# Mutating a nanobody against a CopG family regulator

The target is a CopG family transcriptional regulator from Ruminococcus.

Target sequence: MSDVRIYCTDEYKKKIKIMAVKNGMTVSDMLLKIVNEAISEANDNESLQSELESINTVLSKNGGNMTAEERQKLKDRRNEIRKILQKD

Starting nanobody, numbered sequentially along the chain: QVQLQESGGGLVQPGGSLRLSCAASGSTSKINYFGWYRQPPGKQREWVATIMSSDTASYADSVKGRFAISRDNAKNTVYLQMNDLKPEDTAVYYCNAYYSGRDSWGQGTQVTVSS

Backbone model:
């Protein structure tokens, strides 16, 4: 078991405690939930970026040996990834 | 840093099926995609199929509809299910892994389709 510390004003600490009460959680559980959600989103975006690069590489290396239908499936997936990563 | 070992090759009759396996070991967490290539007798190595970490697969025109690539991430293993095999599928089949601009290759497994 480890700990992580944050340094903040007393006023901000009070705000964090109030938020935890409103959510029916301990401060520790609430902060872990928020951090886990942020890590999960970052990992999802990293995986999508990696797939985007892989699609570009496969199309460059092997696109000439595919049918037009196979190439289009990869291009459509690439466009889908671009929309997800650029979402406002 | 990535080692690949193919298995499952052999002799099969036309119309038959065969499943190849490729076990990956070493620095496998960063593999971008796996693929299968083959080298027919007296010909250059040719691409067969690719599978991405998302399980998105793509196939060469010559094998589409007959071959299926899949993976088991828990075992770090990729498979090539080959159905409706034809004499022209006779080749040494190589497993490939792509990682950060590098290709890793297995030693190959012989597939022979003959009457």

All structures and binding outcomes here are computed predictions, with no laboratory measurement behind them.

1. Binder N32, in CDR1, hydrogen-bonds to target S50, while binder S58, in CDR2, grazes target V58, M66, E70 and L74. What happens to binding with N32T and S58F together? It is predicted to go down, so the starting design remains the reference, the best design so far. The variant cannot be placed reliably on the target. A ring at 58 may be too bulky, but the effects of the two mutations cannot be separated.

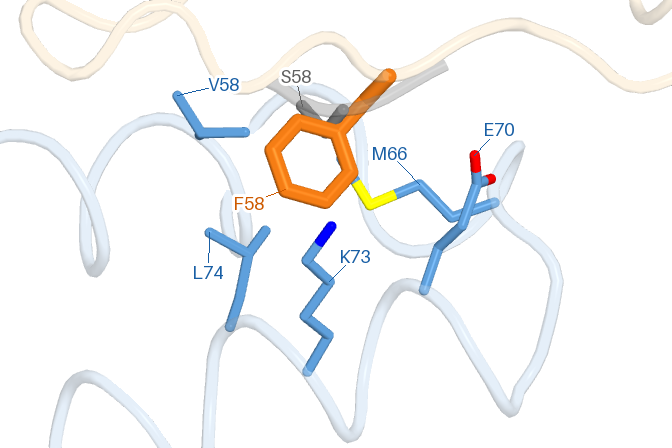
S58F, with the old side chain in gray, the new one in orange, and target V58, M66, E70, K73 and L74 in blue. Dashes in these pictures mark polar contacts in a single prediction; the text goes by what most predictions agree on, which may be fewer bonds.

2. Binder M52, in CDR2, rests against target S54, I55 and V58. Would M52F be worth keeping? Yes, predicted binding improves, and this variant becomes the reference. F52 retains those contacts and also reaches target E51 and L74, so the ring probably covers this partly hydrophobic helical surface more fully. Elsewhere, binder S58 gains a hydrogen bond to target E70, and binder K64 loses its salt bridge to target E69.

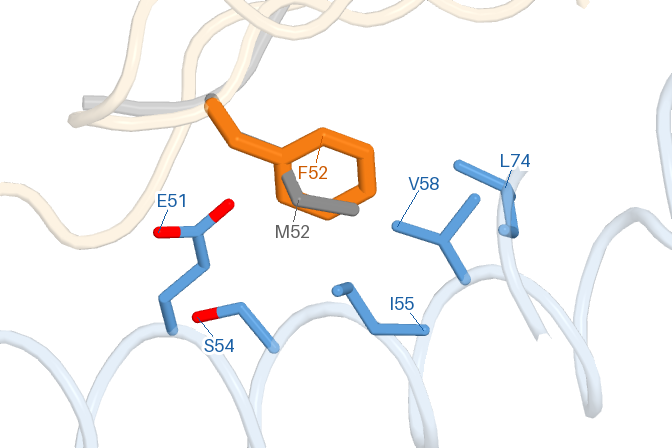
M52F among target E51, S54, I55, V58 and L74.

3. Binder Y33, in CDR1, lies against target S54, T57 and V58, and binder F52 touches target E51, S54, I55, V58 and L74. Does Y33W with F52Y improve binding? No, it makes predicted binding far worse, and no trustworthy complex emerges. Tryptophan may crowd the helix, or the new hydroxyl at 52 may be buried without a partner; this round cannot say which.

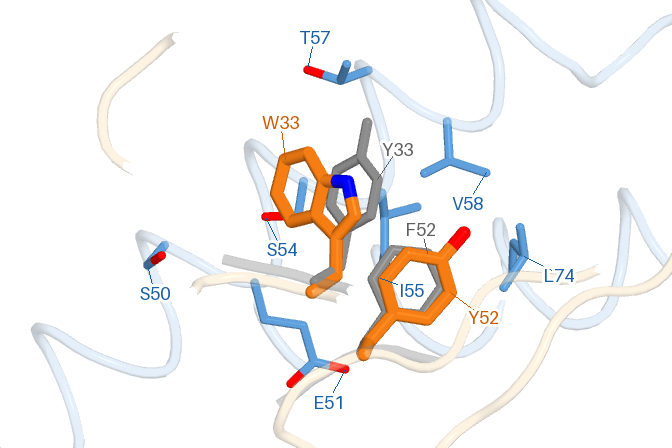
Y33W and F52Y laid onto the earlier design's pose, near target S54, I55, T57, V58 and L74.

4. The ring of binder F52 meets the hydrophobic target residues I55, V58 and L74, along with E51 and S54. Does F52Q reduce binding? Yes, the predicted loss is large, and the variant has no dependable docking position. A polar amide is probably a poor substitute for a ring against these nonpolar side chains, and F52 stays.

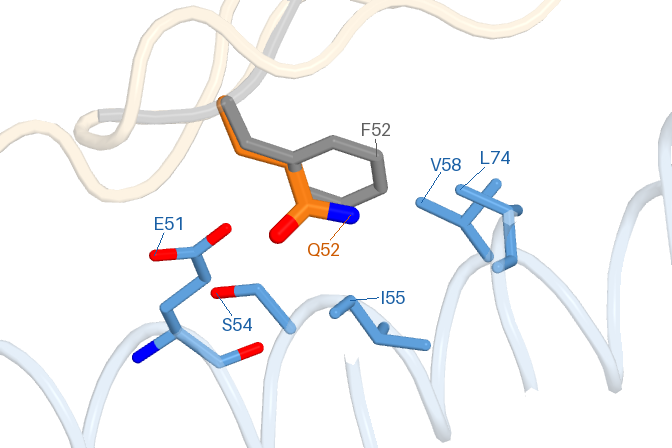
F52Q laid onto the earlier design's pose, near target I55, V58 and L74.

5. Binder A57, in CDR2, makes a backbone hydrogen bond to target K73. Where does A57D stand relative to the reference? About level in predicted binding, so it is not kept. D57 preserves that bond and adds a salt bridge to K73, but binder Y33 loses contact with target T57, and binder S58 its hydrogen bond to target E70. The gain and the losses may cancel.

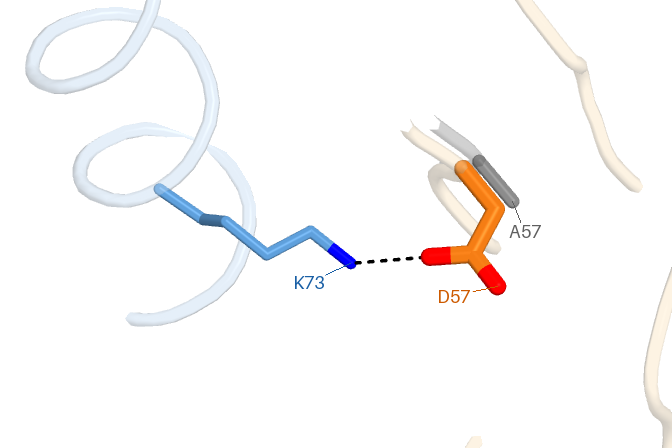
A57D beside target K73.

6. Binder Y33 covers target S54, T57 and V58. True or false: Y33L would outperform the reference? False, it is predicted to fall far behind, with no convincing bound arrangement. Leucine is hydrophobic too, which suggests that this site depends on something more particular to tyrosine, such as its flat shape, reach or hydroxyl.

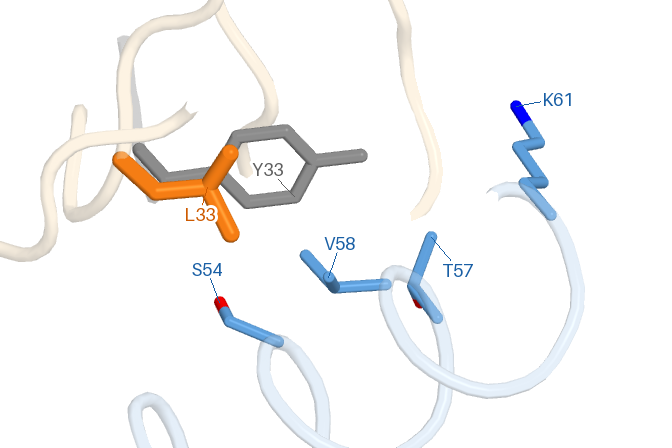
Y33L near target S54, T57, V58 and K61.

7. Binder Y98, in CDR3, leans on target T57. What happens to binding in the Y98D variant? It is expected to drop, and Y98 stays. The nanobody is modelled in a different pose, where D98 forms a salt bridge with target R78. Losing the ring may undermine the original arrangement by more than the new charge pair repays.

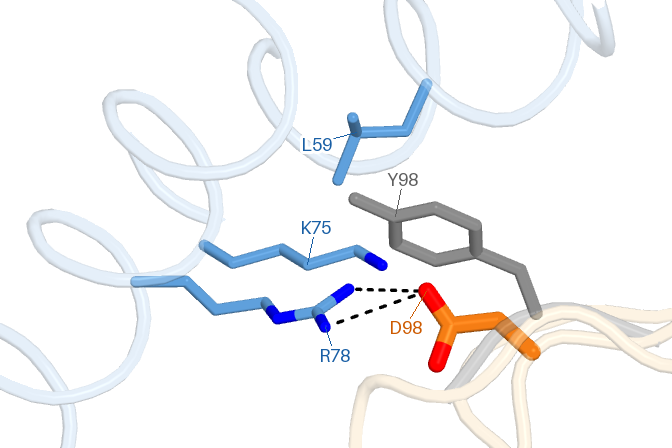
Y98D, with the old binder laid onto the new pose, near target L59, K75 and R78.

8. Binder Y33 contacts target S54, T57 and V58, and the backbone of binder A57 bonds to target K73. Would Y33R with A57S be worth adopting? No, predicted binding declines sharply, and the nanobody's placement becomes uncertain. Given round 6, losing the tyrosine is the likelier cause, and arginine might also be repelled by target K61, though neither mutation is tested alone.

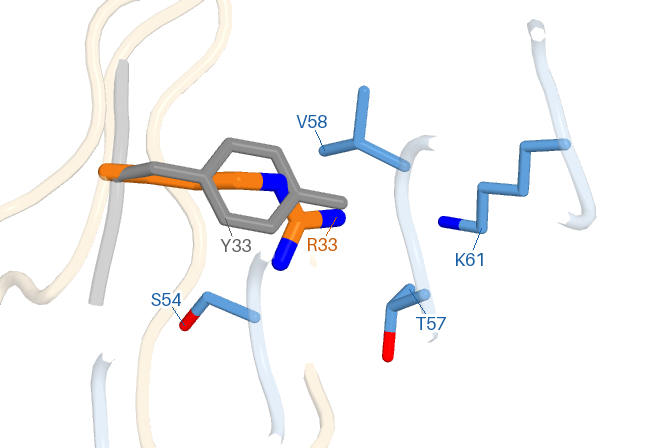
Y33R laid onto the earlier design's pose, near target S54, T57, V58 and K61.

9. Binder S58 hydrogen-bonds to target E70 and sits against both E70 and L74. Does S58Y improve binding? No, computed binding is far worse, with no reliable structure to inspect. As with the phenylalanine in round 1, there may simply be too little room for a ring.

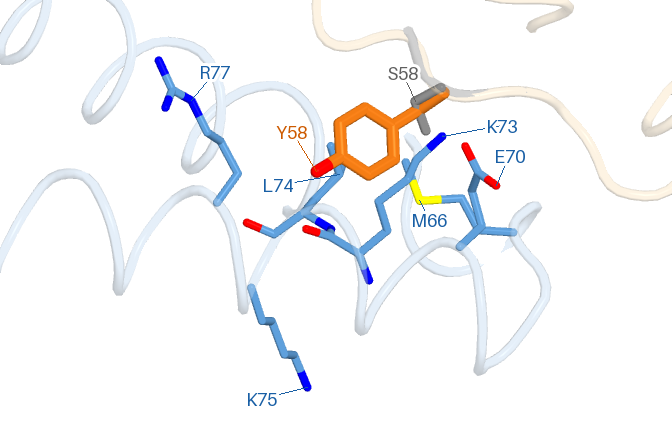
S58Y laid onto the earlier design's pose, near target M66, E70, K73 and L74.

10. S58A removes the hydroxyl from the same binder serine, which touches target L74 and hydrogen-bonds to target E70. Does it reduce binding? No, it increases predicted binding, and the reference now carries M52F and S58A. A58 keeps only the contact with L74. A methyl group probably suits that leucine, while the serine's hydrogen bond may not have repaid the cost of taking a hydroxyl out of water.

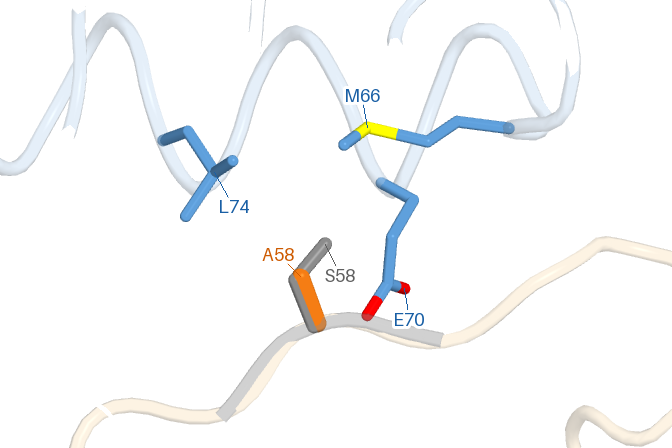
S58A beside target M66, E70 and L74.

11. Binder T56, in CDR2, only brushes target E51, L74 and R77, while binder A57 has its backbone bond to target K73. Where does T56L with A57T stand against the reference? Ahead in predicted binding, so both mutations are carried forward. L56 nestles against target K73, L74 and R77, and binder T57 keeps the backbone bond. Binder T50 eases away from target V58, and binder F52 from target E51. Leucine plausibly suits L74 and the hydrocarbon stems of the two basic residues, but the gain belongs to the pair of mutations.

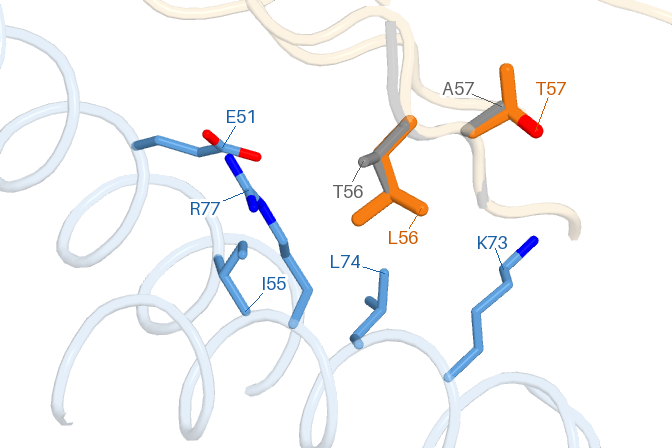
T56L and A57T near target E51, I55, K73, L74 and R77.

12. Binder Y98 rests on target T57. True or false: Y98F would beat the reference? False, the two roughly tie in the prediction, and tyrosine is retained. F98 makes the same contact, suggesting that the ring matters here and the hydroxyl adds little.

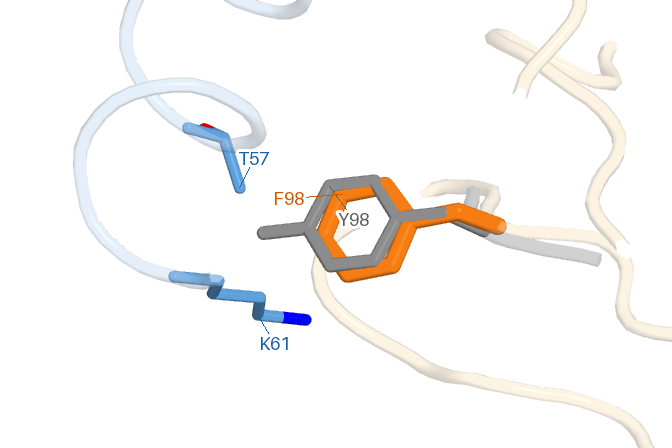
Y98F beside target T57 and K61.

13. Binder A58 is tucked against target L74. What happens to binding with A58W? It is predicted to fall steeply, and no credible complex is found. Together with the earlier aromatic mutations at 58, this points to a space too tight for large side chains.

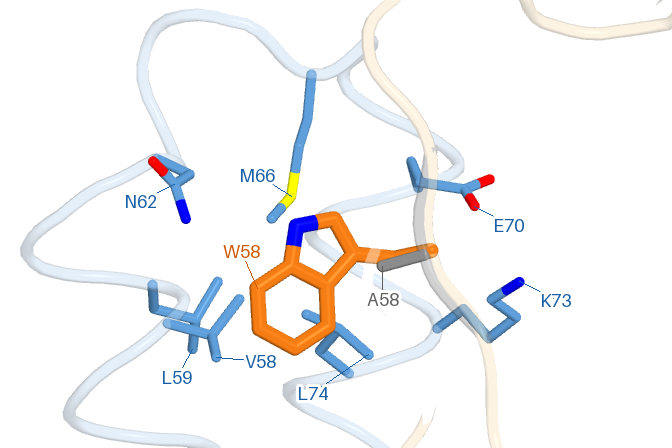
A58W laid onto the earlier design's pose, near target V58, M66, E70 and L74.

14. Binder T50, in CDR2, makes only glancing contact with target V58. Would T50I be worth keeping? No, modelled binding declines. I50 does press against V58, and binder K64 no longer sits near the like charge of target K73. Both changes look favorable, so the contacts do not explain the result.

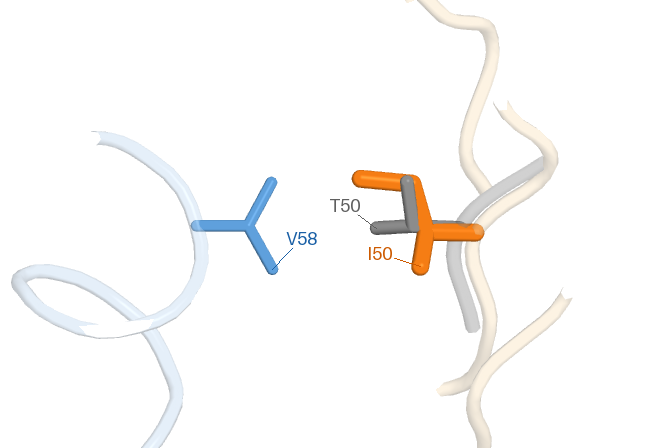
T50I beside target V58.

15. The methyl group of binder A58 meets target L74. Does A58P improve binding? No, it is predicted to make binding worse, and alanine stays. P58 still touches L74, while binder K64 regains its salt bridge to target E69 and is clear of target K73. These contacts do not account for the loss; proline's rigid backbone and missing amide hydrogen may strain CDR2.

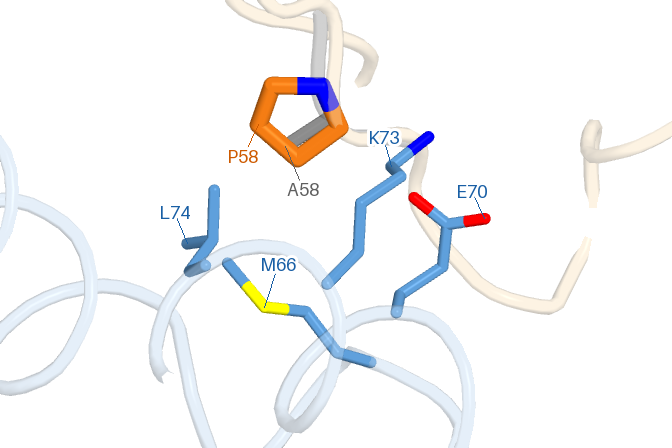
A58P among target M66, E70, K73 and L74.

16. Binder N32 hydrogen-bonds to target S50. Does N32D reduce binding? No, predicted binding holds about steady, and the reference is unchanged. D32 bonds to the same serine, probably because either side chain can offer an oxygen to its hydroxyl.

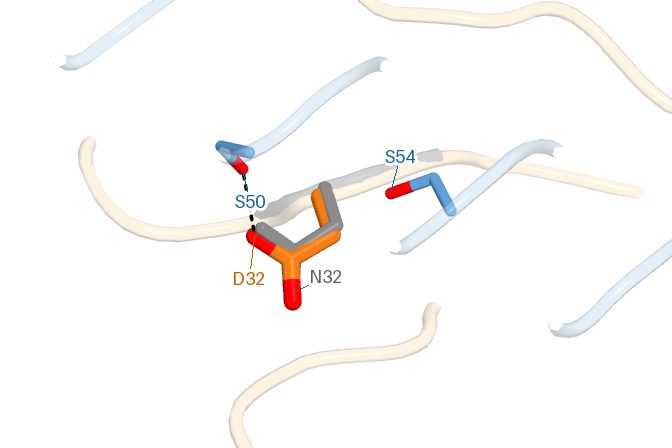
N32D near target S50 and S54.

The best design overall carries M52F, T56L, A57T and S58A, all in CDR2. It is predicted to bind far better than the starting nanobody, with moderate confidence in the modelled interface.

Final sequence: QVQLQESGGGLVQPGGSLRLSCAASGSTSKINYFGWYRQPPGKQREWVATIFSSDLTAYADSVKGRFAISRDNAKNTVYLQMNDLKPEDTAVYYCNAYYSGRDSWGQGTQVTVSS

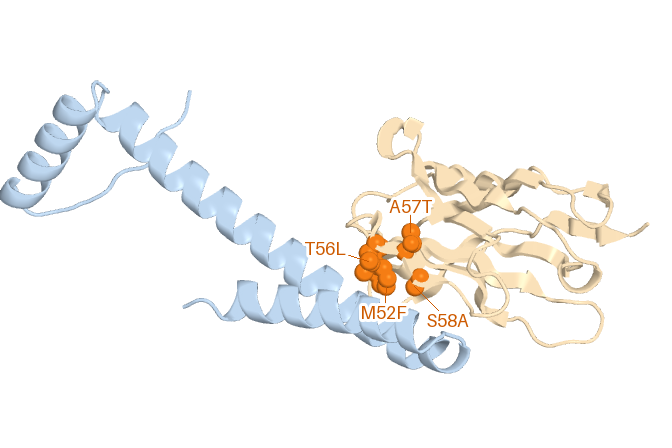
The whole final complex, with the target in pale blue, the binder in pale orange and the side chains that differ from the start as orange spheres.

What does this target want from a binder? The predictions favor well-fitted nonpolar side chains against target I55, V58 and L74. On the binder, that means phenylalanine at 52, a small alanine at 58, and leucine at 56, tested only alongside threonine at 57. They also favor keeping tyrosine at binder position 33, over target S54 and V58, and an aromatic ring at binder position 98, against target T57. Either asparagine or aspartate serves at binder position 32.

Several unmutated residues complete the modelled interface, though their importance is untested. Binder W47 lies against target N62, N65 and M66. Binder S54 hydrogen-bonds to target E51, and the backbones of binder Y59 and D61 bond to target E70 and N65. Binder K64 and D103 form salt bridges with target E70 and K61, respectively.

On the binder, the predictions argue against replacing Y33, and against glutamine at 52, aromatic rings or proline at 58, isoleucine at 50 and aspartate at 98. New salt bridges bring no predicted gain in these rounds, so the size and shape of a side chain appear to be a better guide than added charge pairs.